The target is a bacterial DUF86 domain-containing protein.

Target sequence: MQIPLNHKTITVRLKDLAESINELEVLAKLSEEDLIKDHHNFALASFYLLRSLEDILSIGAHVLSRLFKVTISEKYNDILPELARSGIIPQEFANRNTKLGSYRNRLVHDYLKITPEEMFNILQTHLVDLKLFGQIINDLINNPSKFNLKIE

Starting nanobody, numbered sequentially along the chain: QVQLVESGGGLVQTGGSLRLSCAASGRVSNLSAMGWFRQAPGKEREFVSSIDIFWMSTFYANSVKGRFTISRDNAKNTVYLQMNSLKAEDTAVYYCAASEYPTAFGGDFNDADYWGQGTQVTVSS

Structure prediction before any mutation:
């Protein structure tokens, strides 16, 4: 018997993801110089990026846990590939984001080695994929039978 | 705290159109979805339409699909319901509702966090 998705678990995370992306979009309007000059901006970008990645990984793990006979490894980098294999997200999305889990680990364990230049590049080039994931999950919870899932 | 104020109701002939507005004020940054419900005399309140503020997904009850369009003006924190091809069955008090969480279950958020006072829509032949 298939266990349904928990709508509250997912909607709480989607709300947090939306809030975090909003803040990242504000920070993405800063020049590289302004991001470097004011350490508060770099700290905020790091914080909201981490929250975004945590939300994506948590939602992904939850969805996988409700797909019957899917074994989730402890590796964060397996979540997006397995979602794609299961038909939840497009394969090309998974392919271009294969290192998302590794980057989450860098933000947690090695954040002092992340440069403002690297953060600026992430703000300019990767927010679209954070949004796309959230849109896919929002569509999923509003039409779960399309993916042979149930929601409660 | 969020306050919702509806406007745009009134009397219209069958086949006519109305546009409802719902302005949100207060701590509107916490809102994730807004929508419309309606209640005809002697009937239970029913879902009409909703829009997710960030994800921008829109949802409609089957009875209004193709006739009603929900939209939002982010700058004014205002949601609109364009109602075309109105029928006698559309006569009801229309309530604006808002939720701090995105929609699920095809747009329905039965436990909306905030409700407006309602605006009367009357469709006459």
């Amino acid at each position: 018997m298939q266990i349904p998705l928990n709508h509250k678990t997912i909607t709480v995370r989607l709300k947090d993801l939306a809030e975090s992306i909003n803040e990242l979009e504000v920070l993405a309007k800063l020049s590289e110089e302004d991001l470097i000059k004011d350490h508060h901006n770099f700290a905020l970008a790091s914080f909201y990026l981490l929250r975004s990645l945590e939300d994506i990984l948590s939602i992904g793990a939850h969805v996988l846990s409700r797909l019957f006979k899917v074994t989730i490894s402890e590796k964060y980098n397996d979540i997006l590939p397995e979602l794609a294999r299961s038909g939840i997200i497009p394969q090309e999305f998974a392919n271009r984001n294969t290192k998302l889990g590794s980057y989450r680990n860098r933000l947690v364990h090695d954040y002092l080695k992340i440069t403002p230049e690297e953060m600026f590049n992430i703000l300019q080039t990767h927010l679209v994929d954070l949004k796309l994931f959230g849109q896919i999950i929002n569509d999923l919870i509003n039409n779960p039978s399309k993916f042979n899932l149930k929601i409660e | 705290q969020v306050q919702l104020v509806e406007s745009g109701g009134g009397l219209v002939q069958t086949g006519g159109s109305l546009r409802l507005s719902c302005a949100a004020s207060g701590r509107v940054s916490n809102l994730s979805a807004m929508g419309w419900f309606r209640q005809a005399p002697g009937k239970e309140r029913e879902f009409v339409s909703s829009i997710d503020i960030f994800w921008m997904s829109t949802f409609y009850a089957n009875s209004v699909k193709g006739r009603f369009t929900i939209s939002r003006d982010n700058a004014k924190n205002t949601v609109y319901l364009q109602m075309n091809s109105l029928k006698a069955e559309d006569t009801a008090v229309y309530y604006c509702a808002a939720s701090e969480y995105p929609t699920a279950f095809g747009g329905d958020f039965n436990d909306a966090d905030y409700w407006g006072q309602g605006t009367q829509v009357t469709v006459s032949s």

All structures and changes in binding here are predicted by computation, not measured.

## Design 1: T103A

If the binder acquires T103A in CDR3, the complex is predicted to be more stable. The backbone of T103 hydrogen-bonds to target N142. With alanine, the backbone bonds to target H7 instead, and the residue rests against target I141. A small nonpolar side chain probably lets the loop settle beside that isoleucine. T103A is carried forward.

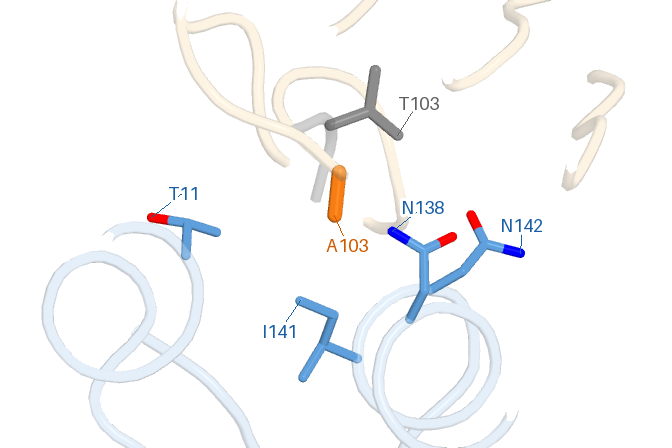
T103A near target T11, N138, I141 and N142, with the old side chain in gray, the new one in orange and target residues in blue. In every panel, a dashed line is a polar contact in that particular model; only those that persist from model to model count as bonds in the text.

## Design 2: Y101D

Against the best design so far, the Y101D variant loses heavily on predicted affinity. In CDR3, Y101 lies across target T11, V12 and K15. With aspartate, the binder cannot be placed reliably. The likely reason is that a short side chain cannot cover this helix surface as a ring does, even with a charge that might suit the lysine.

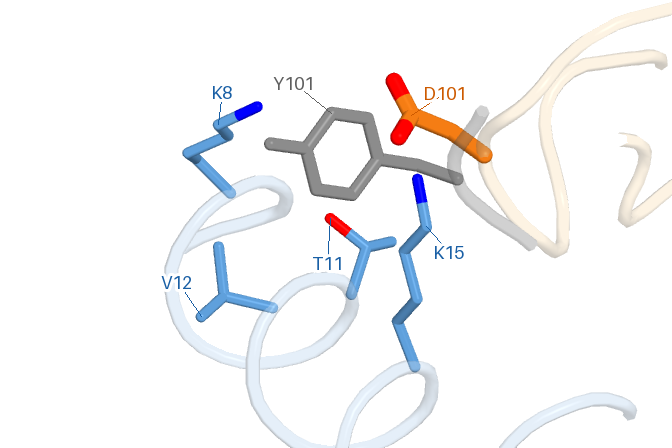
Y101D with target K8, T11, V12 and K15.

## Design 3: E100D+A104L

The CDR3 pair E100D+A104L is computed to be unfavorable for binding. Position 100 keeps its backbone hydrogen bond to target K15, and binder S32 gains a bond to that lysine. Where A104 only grazes target H7, leucine reaches H7, I141, N142 and I151, but binder A103 loses its hold on H7 and I141. The leucine may displace its neighbor, though the two edits cannot be judged separately. Both are dropped.

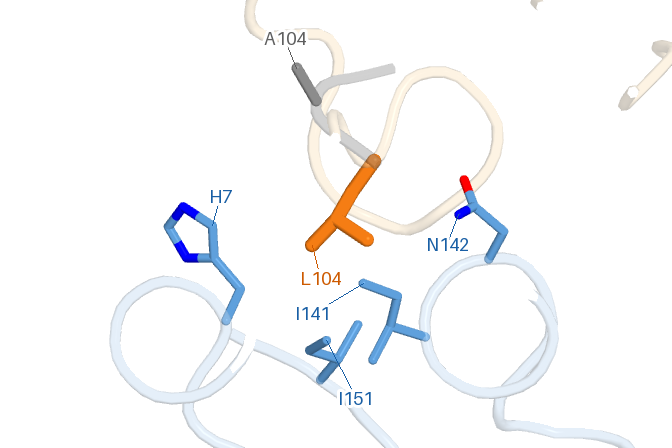
A104L with target H7, I141, N142 and I151.

## Design 4: W55Y

For the W55Y variant, predicted affinity rises relative to the best design so far. W55, in CDR2, spreads between two target helices, touching L14, L17, A18 and I21 on one and K131, G134, Q135 and N138 on the other. Tyrosine covers less, keeping L14, A18, G134 and Q135. However, its side chain hydrogen-bonds to the backbone of L14 and A18, and its own backbone bonds to Q135.

Nearby, binder F54 gains a backbone bond to target K131 and binder F59 meets target N138, while binder S57 loses its bonds to target N138 and D139. A smaller ring with a hydroxyl seems to fit this groove better. W55Y is kept.

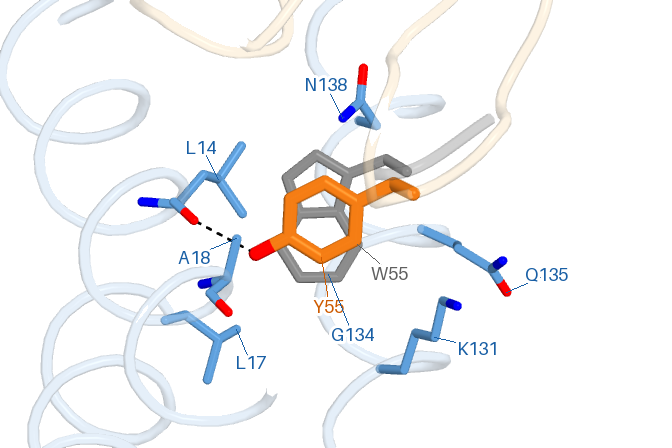
W55Y among target L14, L17, A18, K131, G134, Q135 and N138.

## Design 5: S32F

The modelled affinity with S32F about equals that of the best design so far. S32, in CDR1, just brushes target K15, whereas phenylalanine leans on K15 and A18. There is room for a ring, but the added contact brings no evident benefit, so serine stays.

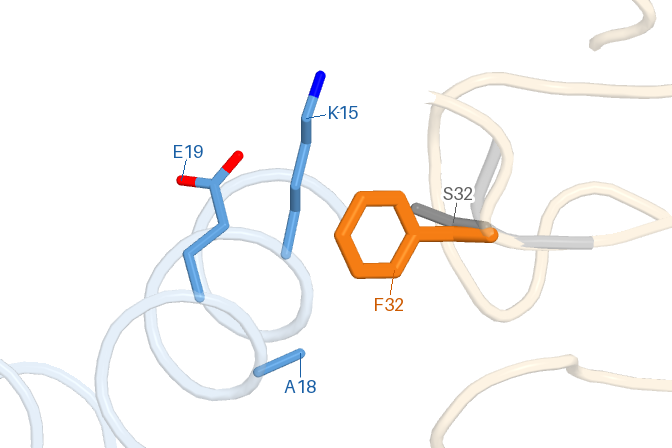
S32F beside target K15, A18 and E19.

## Design 6: P102D+F109W

Together, P102D+F109W are predicted to destabilize the complex severely. Both positions are in CDR3: P102 sits against target L14 and K15, and F109 against target H7, I151 and E152. The variant has no dependable binding pose. Aspartate puts a charge beside a leucine and removes proline's rigidity, while tryptophan may be too bulky. Either edit could be responsible.

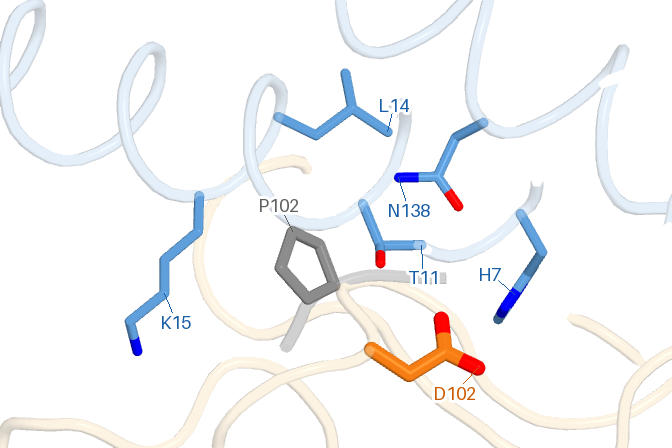
P102D laid onto the earlier design's pose, with target H7, T11, L14, K15 and N138.

## Design 7: E100Q

With E100Q, the complex is expected to be about as stable as before. Glutamate and glutamine both hydrogen-bond to target K15 through the binder's backbone. That bond does not need a charged side chain, which probably explains the tolerance. The edit is not kept.

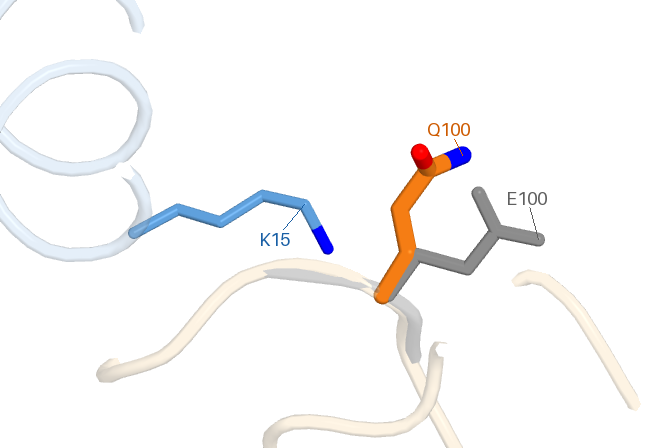
E100Q next to target K15.

## Design 8: M56G+D108N

Compared with the best design so far, M56G+D108N wins on predicted affinity. M56, in CDR2, has only a glancing contact with target K131, and glycine makes no lasting one. Position 108, in CDR3, has no persistent target contact before or after, and binder D52 loses its hydrogen bond to target N138.

These contacts do not explain the gain. Glycine may ease the CDR2 turn, or removing a negative charge may help, but neither edit is tested alone. Both are carried forward.

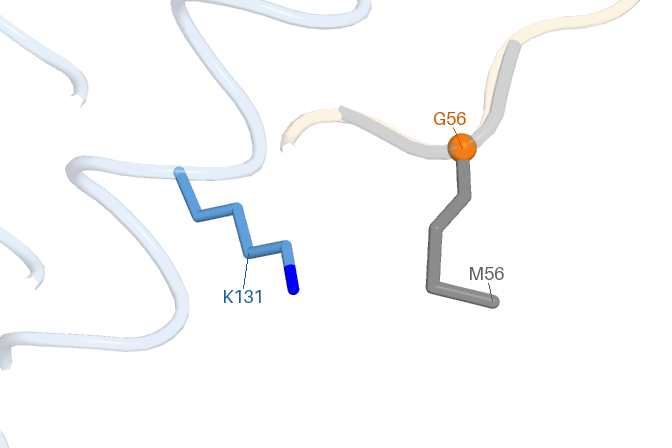
M56G near target K131.

## Design 9: F109L

F109L is strongly unfavorable for predicted binding. The phenylalanine ring lies against target H7, I151 and E152, while leucine holds no stable contact. The binder settles in a different position, and its Y101 loses touch with target K8. Hydrophobicity alone appears insufficient here: the ring's reach and flat shape probably help anchor CDR3. F109 stays.

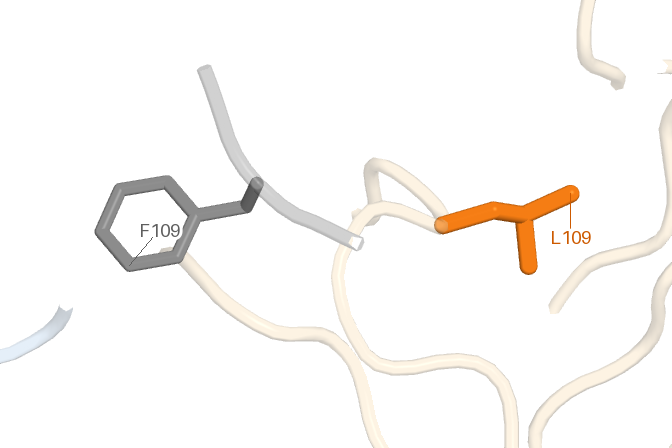
F109L with the earlier binder laid onto the new pose, where no target residue is near enough to be drawn.

## Design 10: S32Y

For the S32Y variant, computed affinity stays roughly level. Like phenylalanine, tyrosine turns serine's faint touch on target K15 into contact with K15 and A18. Meanwhile, binder S57 slips away from target N138. Neither ring offers a clear advantage, suggesting that this position contributes little, and serine is again retained.

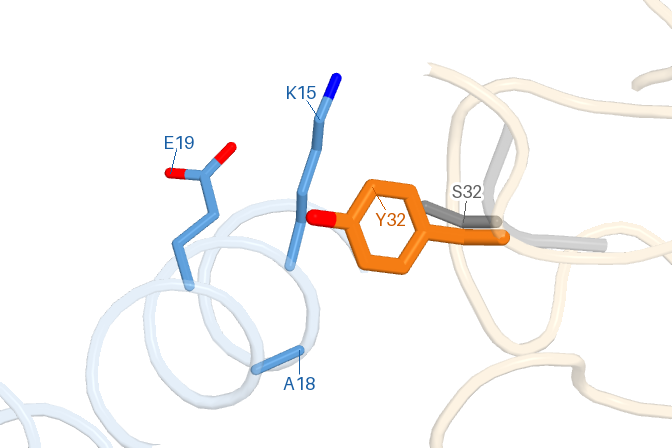
S32Y beside target K15, A18 and E19.

## Design 11: S57D

The affinity predicted for S57D trails far behind that of the best design so far. S57, in CDR2, rests against target N138, and with aspartate no convincing pose emerges. Target D139 is close by, so repulsion between carboxylates is a plausible cause. The small, neutral serine stays.

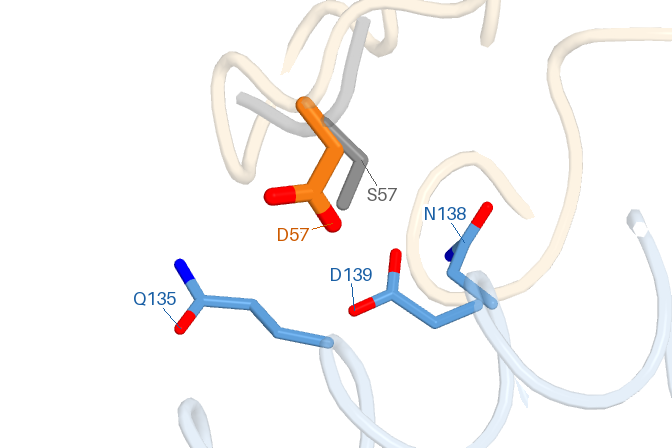
S57D laid onto the earlier design's pose, with target Q135, N138 and D139.

## Design 12: Y55I+E100D

In the model, Y55I+E100D greatly destabilizes the complex, leaving the binder's placement uncertain. Isoleucine has neither the ring that fits among target L14, A18, G134 and Q135 nor the hydroxyl that can bond to the target's backbone. That makes Y55I the likelier cause, since D100 keeps its backbone bond to target K15 in design 3. Still, that design also falls short, so E100D may share the blame.

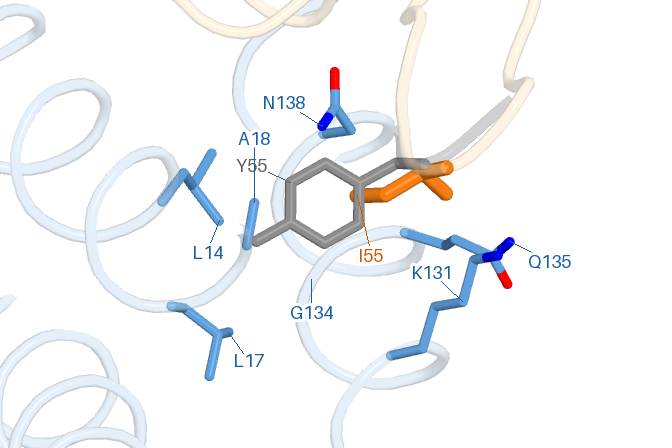
Y55I laid onto the earlier design's pose, with target L14, L17, A18, K131, G134, Q135 and N138.

## Design 13: D52L+P102A

If the binder takes on D52L+P102A, the complex is expected to be far less stable. D52, in CDR2, now only skims target N138, while P102 nestles against target L14 and K15. The variant cannot be positioned with any certainty. Alanine may loosen CDR3, and leucine may disturb a polar spot in CDR2. As in design 6, the proline's own contribution cannot be separated out.

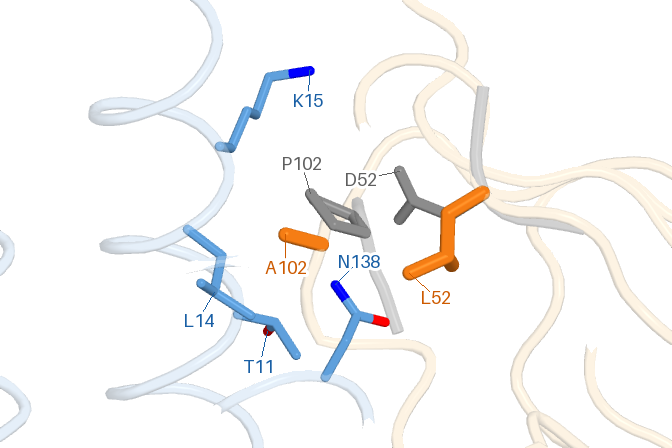
P102A and D52L laid onto the earlier design's pose, with target T11, L14, K15 and N138.

## Design 14: F54M+F109T

Against the best design so far, F54M+F109T loses by a wide margin on predicted affinity. F54, in CDR2, covers target A18, I21, N22 and K131 and bonds to K131 through its backbone. Methionine keeps only A18. Threonine at 109 touches and hydrogen-bonds to target H7 but gives up I151 and E152.

Binder S57 also loses target N138, and binder Y101 loses target K8. Removing rings from both ends of the interface probably costs more than the new hydrogen bond repays.

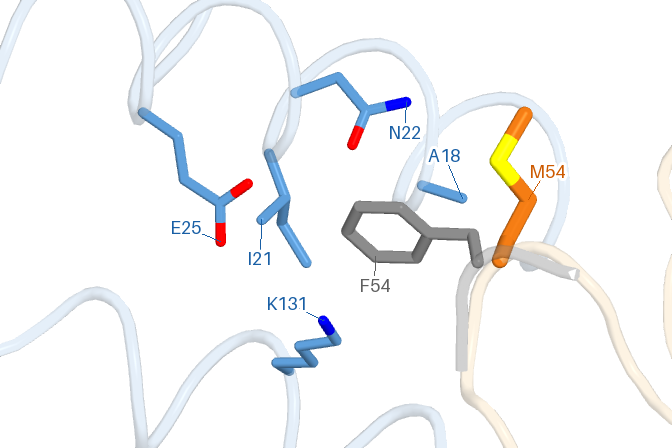
F54M, from the paired edit, with target A18, I21, N22, E25 and K131.

## Design 15: D52T

D52T is computed to be highly unfavorable, and no trustworthy pose is found. Aspartate's marginal contact with target N138 does not explain so large an effect. Since the variant containing D52L also fares badly, D52 may support the shape of CDR2 or provide a useful charge. It stays.

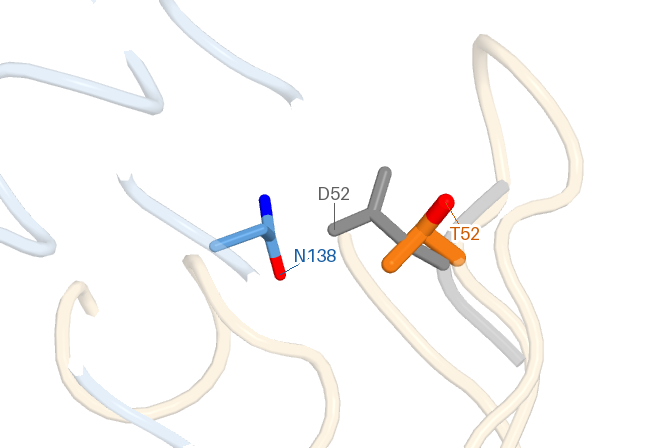
D52T laid onto the earlier design's pose, with target N138.

## Design 16: Y101N

For the Y101N variant, predicted affinity falls sharply. Tyrosine now spans target K8, T11, V12 and K15, and asparagine holds none of them. Elsewhere, binder N30 gains a backbone bond to target K15, and binder D52 and S57 gain bonds to target N138. Binder F54 loses its bond to target K131, and binder S57 and F59 no longer nestle against N138.

Neutral asparagine does poorly just as charged aspartate does, which points to the missing ring as the shared problem.

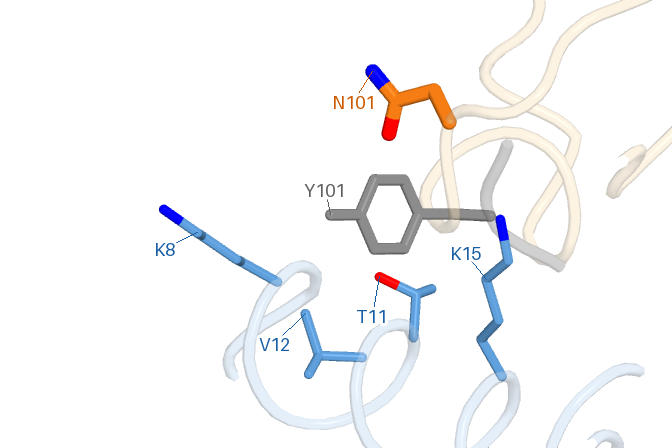
Y101N with target K8, T11, V12 and K15.

## Design 17: D111G

The expected affinity with D111G lies far below that of the best design so far. D111, in CDR3, forms a salt bridge with target K8, and the glycine variant has no well-defined pose. Losing the charge pair is the likely cause, although glycine may also make the loop too flexible.

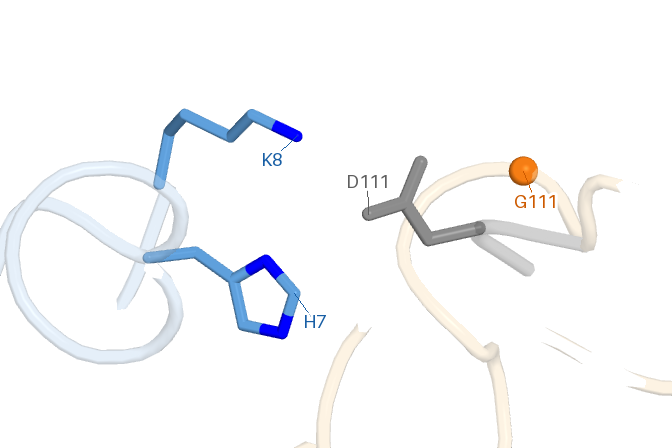
D111G laid onto the earlier design's pose, with target H7 and K8.

## Design 18: F54M

On its own, F54M is predicted to destabilize the complex greatly. Methionine touches target A18 and N22 but loses phenylalanine's contacts with I21 and K131, including the backbone bond. The binder moves, and its Y101 parts from target K8. A flexible chain apparently cannot bridge the helices as the ring does. This edit could therefore account for much of the loss in design 14.

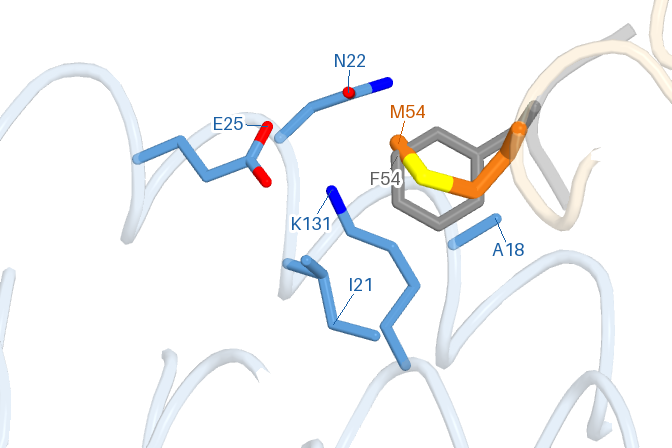
F54M, as a single edit, with target A18, I21, N22, E25 and K131.

## What the target asks of a binder

The best design overall is design 8, carrying T103A+W55Y+M56G+D108N. Its predicted binding is far better than the starting nanobody's, and its interface is modelled with confidence.

Final sequence: QVQLVESGGGLVQTGGSLRLSCAASGRVSNLSAMGWFRQAPGKEREFVSSIDIFYGSTFYANSVKGRFTISRDNAKNTVYLQMNSLKAEDTAVYYCAASEYPAAFGGNFNDADYWGQGTQVTVSS

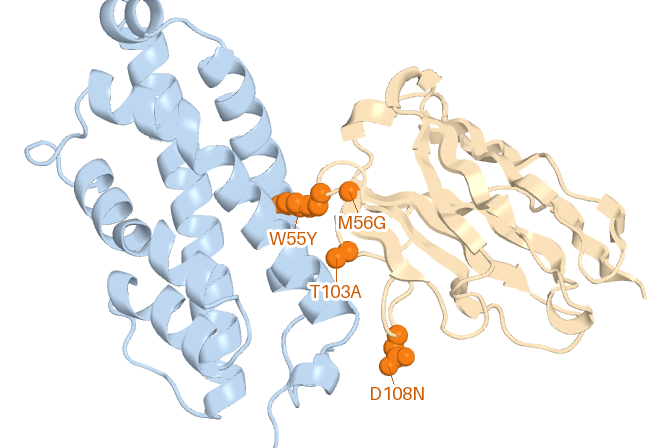
The whole final complex, with the target in pale blue, the binder in pale orange and side chains that differ from the start as orange spheres.

The predictions favor an interface carried by aromatic residues in CDR2 and CDR3. Binder F54 bridges target A18, I21, N22 and K131, and Y55 fits between the helices, adding hydrogen bonds to the backbone of L14 and A18. Binder Y101 covers the target helix from K8 to K15, and F109 reaches target H7, I151 and E152.

Around these rings, the predictions favor a small alanine at 103 beside target I141, a neutral serine at 57 near target N138 and D139, and an aspartate at 111 paired with target K8. Binder D52 is worth keeping despite its slight contact, as is P102, although it is only changed alongside other edits. Binder F59 lies against target N138, D139 and N142, and the backbone of G107 bonds to N142, but neither is tested. G56 and N108 are supported only as a pair. Position 32 tolerates rings and position 100 tolerates glutamine, without clear gain.

The predictions argue against trading the interface rings for aliphatic or short polar side chains, placing an acid near target D139, and removing the partner of target K8. They also give no reason to add contact for its own sake, since extra bulk at 32 brings no clear gain while the smaller ring at 55 does.